Researcher: The target is large ribosomal subunit protein uL23 from Betaproteobacteria.

Target sequence: MNPRNIHRSSSQDRLMQVLIEPWVTEKATNCATQQNTYIFRVLRDATKLEVKAAVELLLSVQVTRVTVANVRGKLKRRGNQIGRRAKTRKAFVTLAPGNVLHHVEGVS

Starting minibinder: ERTYYYRIPAPGLILTGKADEVRIYDLRTRRLVIRARGRYNPDTDRYTFFLAIPPGDYRIEARRRNQ

The predicted pose of the binder on its target:
């Protein structure tokens, strides 16, 4: 087993940035309970392999499958102007049996 | 600024909310386990934390700096 000897590189910094936030809807909750699949918003150019590596690194779980999809960005308001943010990418991450995630919202 | 007590049943923990910093203490030993800053999402004005933490009972101190 190799010791933990990290030469910080841009690809490791990138993995720490790939996951933006969990995607929380009733549909997402059903996927987690029925299929052990969690949905995340990720970087626009994130690959399946990057998402798998990021989830395994940051959350210490094993991932069996990742599917990605691009979705239209949300409308935003800035003063009296309305615009559309860049499109977002979501990832569907299926965990190995026996692995689960716990999400706590409203942490103030 | 706020303190939470949680039993964490699984190793992967995701926190979201207004706090930009958390400190997580093992409830039994009182030792600091994790100190982390959240990733800001300007679309929601919230922070997200992705944490690898063993199952257990924890005291979580959350705060928002500059508030």
């Amino acid at each position: 087993m190799n010791p933990r000897n990290i030469h910080r590189s841009s690809s490791q910094d990138r993995l720490m940035q790939v996951l933006i936030e969990p995607w929380v809807t009733e549909k997402a909750t059903n996927c987690a309970t029925q299929q052990n699949t969690y949905i995340f918003r990720v970087l626009r150019d994130a690959t399946k392999l990057e998402v798998k590596a990021a989830v395994e690194l940051l959350l210490s779980v094993q991932v069996t499958r990742v599917t990605v999809a691009n979705v239209r960005g949300k409308l935003k308001r800035r003063g009296n102007q309305i615009g559309r943010r860049a499109k977002t990418r979501k990832a569907f991450v299926t965990l190995a049996p026996g692995n689960v995630l716990h999400h706590v919202e409203g942490v103030s | 600024e706020r303190t939470y007590y949680y039993r964490i049943p699984a190793p992967g923990l995701i926190l979201t909310g207004k706090a930009d910093e958390v400190r997580i203490y093992d409830l039994r030993t009182r030792r600091l386990v994790i100190r982390a800053r959240g990733r800001y999402n300007p679309d929601t004005d919230r922070y997200t934390f992705f944490l690898a933490i063993p199952p257990g009972d924890y005291r979580i101190e959350a705060r928002r700096r500059n508030q």

Modeller: Every structure and binding outcome here is a computational prediction, not a measurement.

Researcher: If you tried G12K/L15F/R30G/F50I in the binder, what would you anticipate for binding?

Modeller: A large predicted decline, so the starting design remains our template. There, G12 makes a backbone hydrogen bond with target H102, L15 touches target V104 and V107, and F50 rests against a largely hydrophobic target patch including L19, F40, L58 and L59. The mutant has no reliable pose, and no single replacement can be blamed.

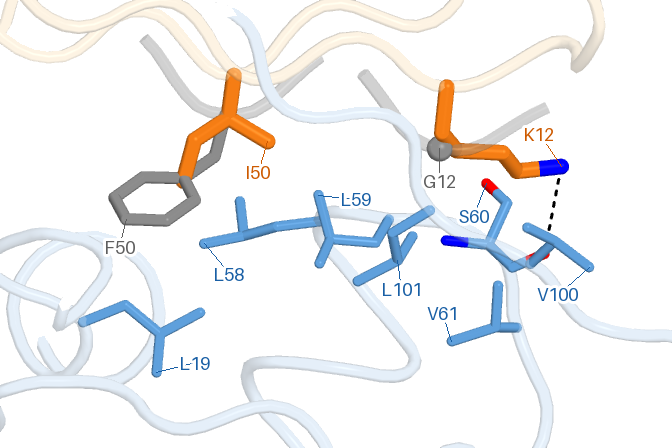
G12K and F50I near target L19, L59 and L101, with old side chains gray, new ones orange and target residues blue. The close-ups each come from a single predicted structure, whose polar contacts are dashed; the text follows the consensus of the predictions, so the two can differ.

Researcher: Is T16W/F50L an improvement or a regression?

Modeller: A predicted regression. Binder W16 keeps threonine's backbone bonds but loses its hydrogen bond to target H103. Of the patch that phenylalanine covers, binder L50 reaches only L19 and L59. Either loss could matter.

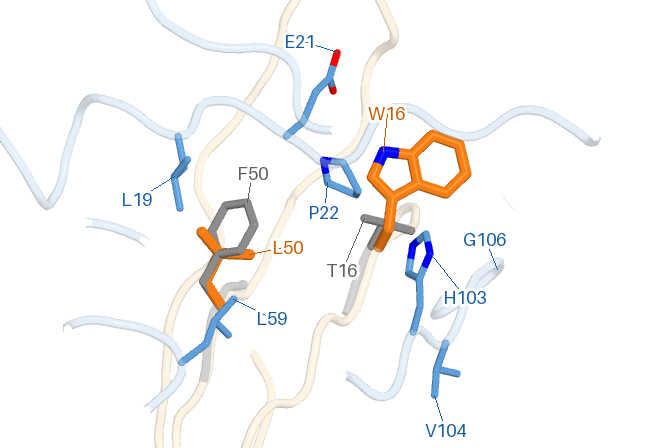
T16W and F50L with target L19, P22, L59 and H103.

Researcher: Suppose I say L13I/I14A impairs recognition. True?

Modeller: True, as modelled. Binder I13 still touches target H102. Binder A14 retains its backbone bonds to target H102 and V104, but no longer reaches P22, F40 or L59. Strand pairing probably needs hydrophobic packing to support it.

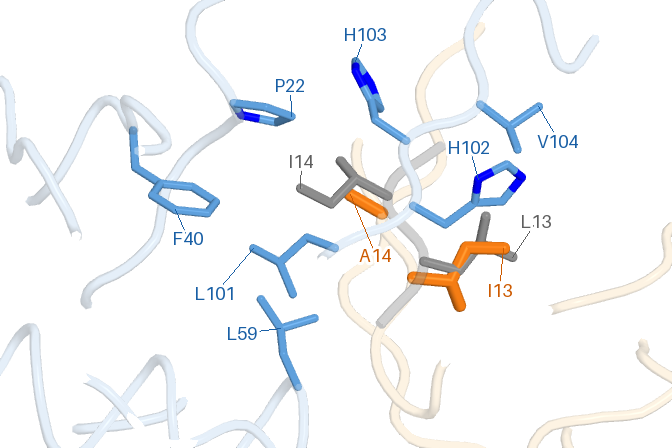
I14A and L13I with target P22, F40, L59 and H102.

Researcher: What would you expect from I14L/T16S/D43N/F50L?

Modeller: A steep predicted decline, with no dependable pose. The replacements look conservative, but they alter the shapes of three central binder side chains and remove the charge that lets D43 form a salt bridge with target R85.

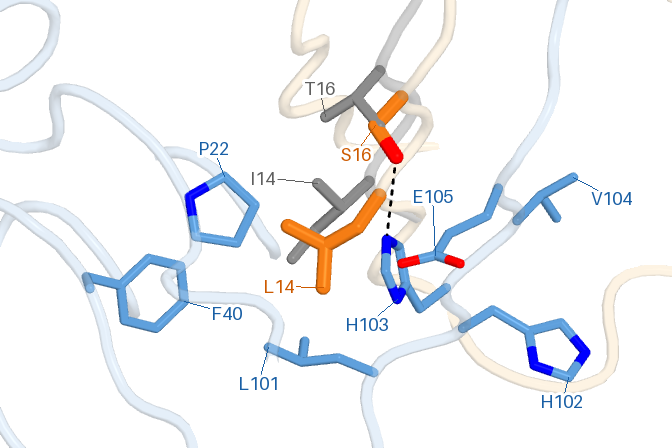
I14L and T16S with target P22, F40 and H103.

Researcher: Does L15E/A19V improve on the template or fall behind?

Modeller: It is predicted to fall far behind, and its placement is uncertain. In the template, L15 and A19 both lie against target V107. A charge beside that valine, or extra bulk at binder position 19, could be unfavorable.

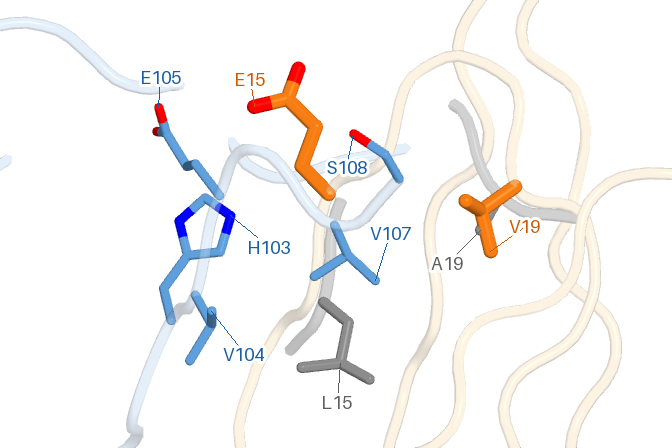
L15E and A19V laid onto the earlier design's pose, with target V104, V107 and S108.

Researcher: Would Y4M/Y6V/T16W/T48W impair recognition?

Modeller: Yes, in the prediction. Binder M4 loses tyrosine's hydrogen bond to the target S108 backbone, V6 only grazes target V104, and W16 trades target P22 and H103 for E105. Binder W48 adds contacts with target E21, P22 and V24, which apparently fail to compensate.

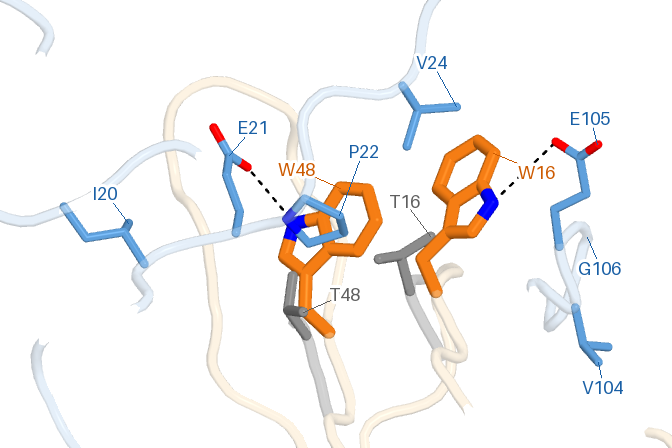
T16W and T48W with target E21, P22, V24 and E105.

Researcher: What do you anticipate for Y6I/Y25F/R35E/A52S?

Modeller: A predicted improvement, making this the new template. Binder S52 hydrogen-bonds to target S60, whereas alanine touches L59 and bonds to the L58 backbone. A hydroxyl plausibly suits this polar edge of the patch. Binder I6 preserves contact with target V104, while positions 25 and 35 make no steady contact. The credit stays with the whole set.

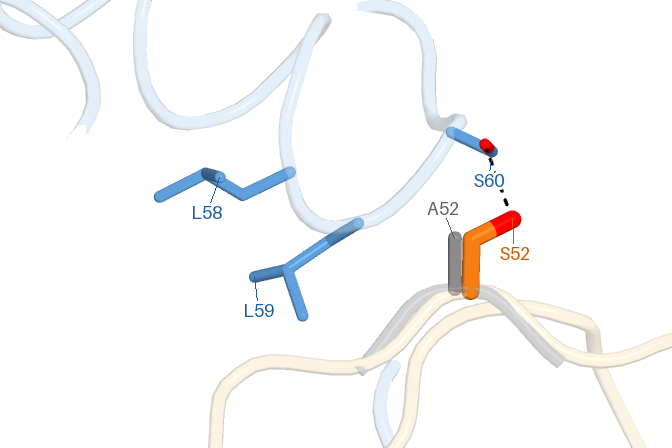
A52S with target L58, L59 and S60.

Researcher: Is G12V/L51E a step forward or back?

Modeller: A large step back in the prediction, with no trustworthy pose. Valine may crowd binder position 12, where glycine bonds to the target H102 backbone. Binder E51 also introduces charge where leucine brushes target L58 and L59.

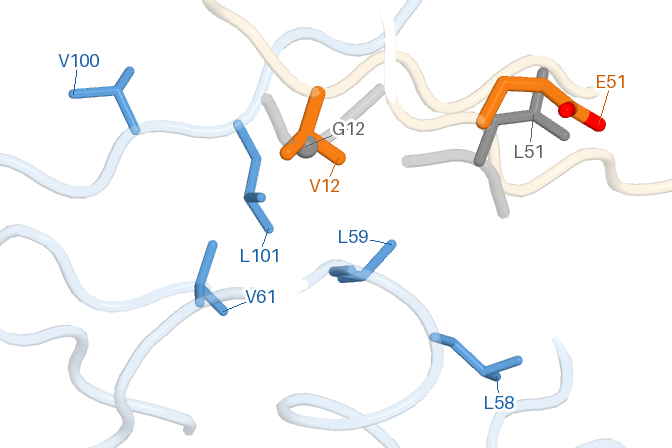
G12V and L51E with target L58, L59 and L101.

Researcher: R2K/A10G would impair recognition. True?

Modeller: Not true; predicted recognition holds steady, and the template stays. Binder K2 touches target S108 as arginine does. Binder G10 mostly loses alanine's contact with target V100, while new contacts appear nearby, between binder P11 and target S60 and V61.

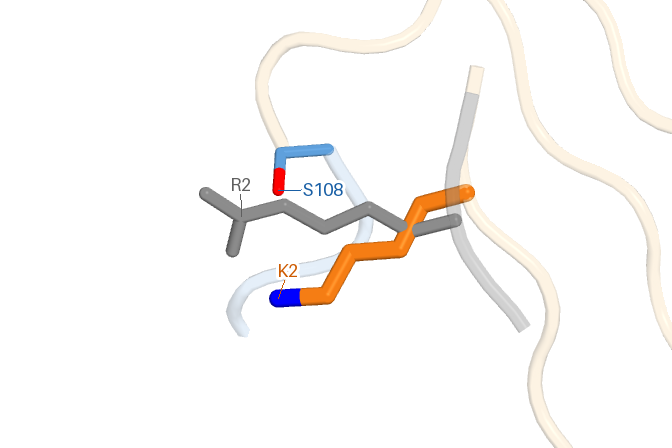
R2K with target S108.

Researcher: What happens to binding with I8M/L13S/S52P/A62S?

Modeller: It is predicted to decline sharply. Binder S13 gives up most of leucine's packing on target H102. Binder P52 touches target L58 and L59 but loses the S60 hydrogen bond, and proline may distort its strand. Binder positions 8 and 62 remain marginal contacts.

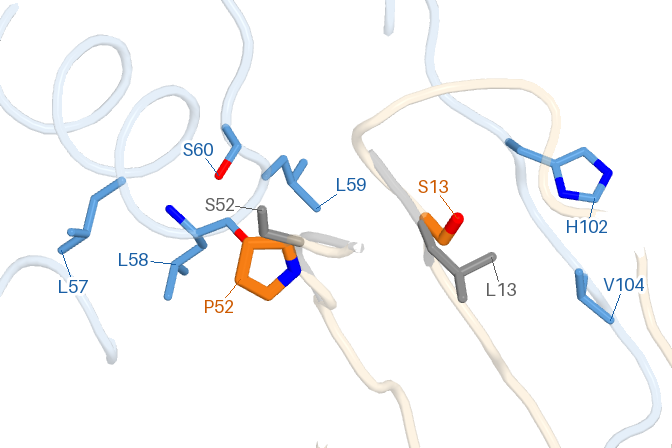
S52P and L13S with target L58, L59, S60 and H102.

Researcher: Is I14Y/K18T better or worse than the template?

Modeller: Worse, as computed. Binder Y14 keeps its backbone bonds but exchanges target L59 for L101, so the larger ring may fit less well. Binder T18 keeps its backbone bond to target V107 but loses contact with S108.

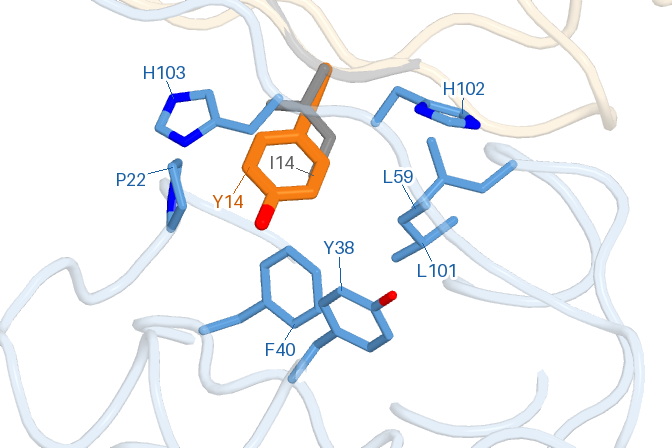
I14Y with target P22, F40, L59 and L101.

Researcher: Is it true that R2L/G12L/L13H/F50M harms recognition?

Modeller: True, severely so in the prediction, and no clear pose emerges. Binder G12 again gains a side chain, while flexible methionine replaces the broad ring of F50. Both are suspects, though positions 2 and 13 also contact the target in the template.

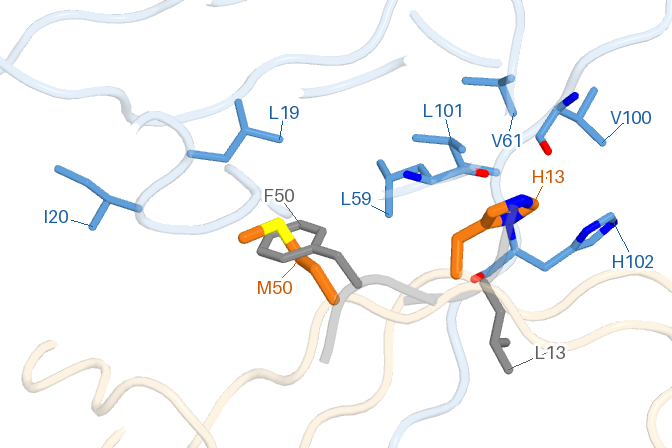
F50M and L13H with target L19, L59 and H102.

Researcher: What would you expect of L13F/A62M?

Modeller: A large predicted decline. Binder F13 reaches target V104 as well as H102, and M62 loses alanine's faint contacts. Elsewhere, binder Y4, L15 and T16 lose interactions with target S108, V107 and P22, respectively. The added bulk may shift the paired strands.

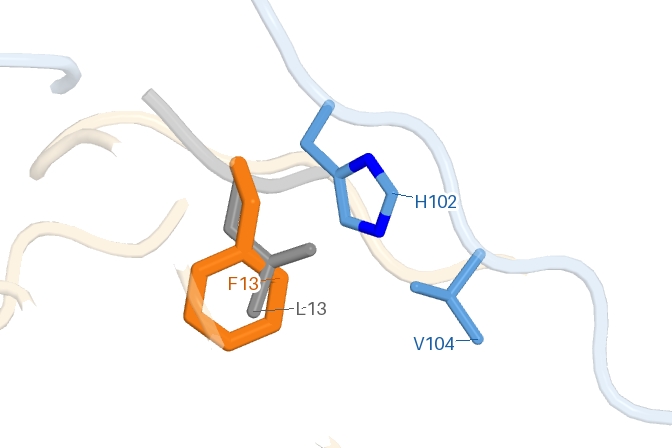
L13F with target H102 and V104.

Researcher: Is T3I/G12V/S52A/I53V an improvement or a regression?

Modeller: A major predicted regression, without a credible pose. Binder positions 3 and 53 have no steady target contact in the template, and A52 removes the hydroxyl that bonds to target S60. Every mutant lacking G12 so far loses its pose, suggesting little room there, although each carries other replacements.

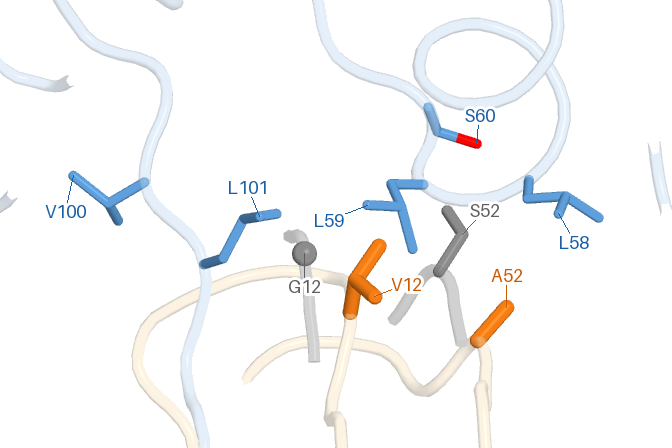
G12V and S52A with target L59, S60 and L101.

Researcher: L15I/P54E would weaken recognition. True?

Modeller: Not true; predicted recognition improves, and this becomes the template. Binder I15 keeps target V107 but loses V104, and position 54 has no steady contact before or after. Binder T48 picks up target P22, but the contacts don't clearly explain the gain.

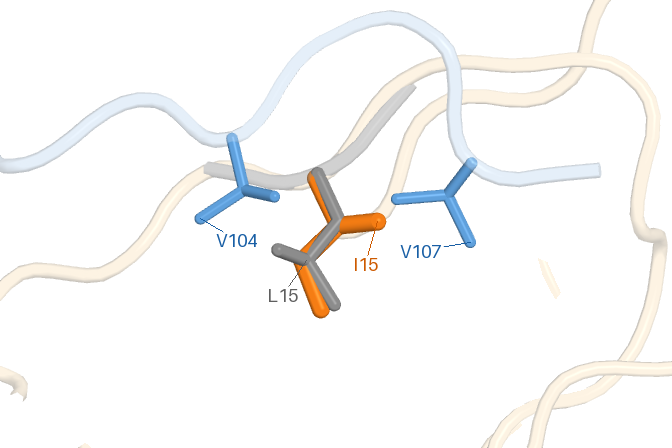
L15I with target V104 and V107.

Researcher: What do you anticipate from I15L/T44S?

Modeller: Essentially no predicted change, so we keep the template. Binder L15 regains target V104, and S44 adds a hydrogen bond to target E21. Extra contacts need not bring a benefit, and either aliphatic residue seems acceptable at position 15.

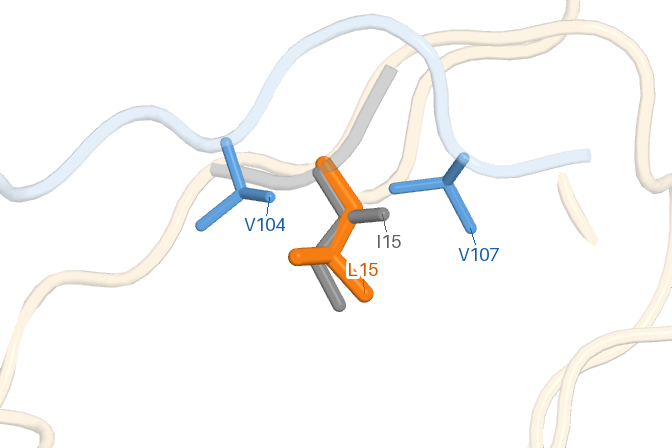
I15L with target V104 and V107.

Researcher: Does Y4S/G17N/R39Y/D43Y advance on the template or regress?

Modeller: It regresses heavily in the prediction. Binder S4 loses the hydrogen bond to target S108 and most contact with V107. Binder Y39 replaces arginine's bonds to the target Q17 and L19 backbones with a bond to M16; arginine's multiple donors probably suit those carbonyls better. Binder N17 gains packing on target V107, and Y43 on R41 and R85, without rescuing the mutant.

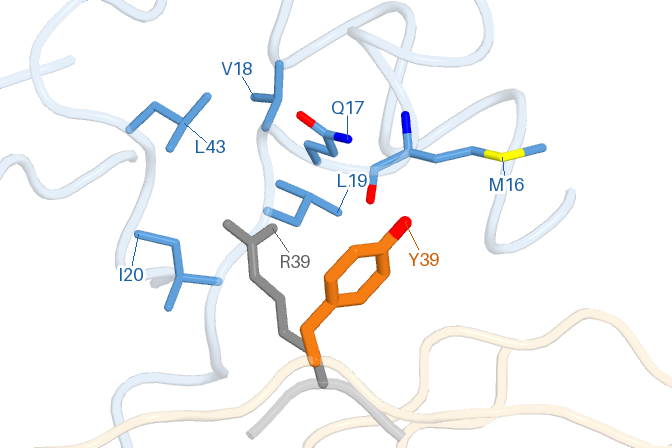
R39Y with target M16, Q17, L19 and I20.

Researcher: Which design is best overall?

Modeller: The one carrying Y6I/L15I/Y25F/R35E/A52S/P54E. It is predicted to be far better than the start, with a confidently modelled interface.

Its sequence: ERTYYIRIPAPGLIITGKADEVRIFDLRTRRLVIEARGRYNPDTDRYTFFLSIEPGDYRIEARRRNQ

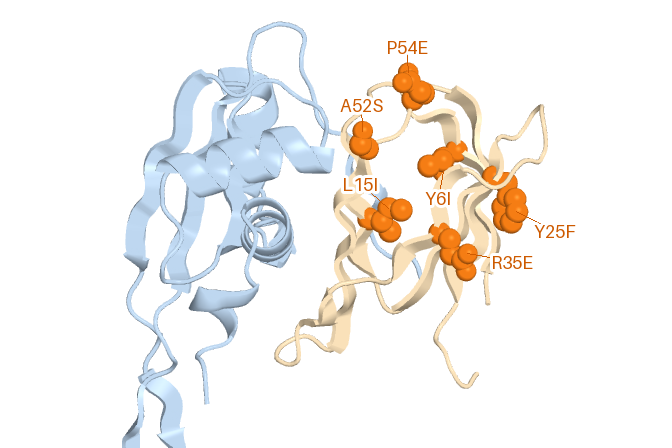
The whole final complex, with the target pale blue, the binder pale orange and side chains that differ from the start as orange spheres.

Researcher: What does this target want from a binder?

Modeller: The predictions favor a strand and adjoining loop, binder positions 12 to 19, whose backbone pairs with the target from H102 to V107. Along it, they favor glycine at 12, leucine at 13, isoleucine at 14 against target P22, F40 and L59, isoleucine or leucine at 15, and threonine at 16 bonding to target H103.

Binder F50 covers the hydrophobic patch. Around it and the strand, the favored hydrogen bonds run from binder Y4 to target S108, binder R39 to the target Q17 and L19 backbones, and binder S52 to target S60.

The predictions disfavor side chains at binder position 12, large aromatics at 13, 14 or 16, alanine at 14, charge at 15, proline at 52 and loss of the ring at 50. Since these replacements all come in combinations, each individual preference remains an inference.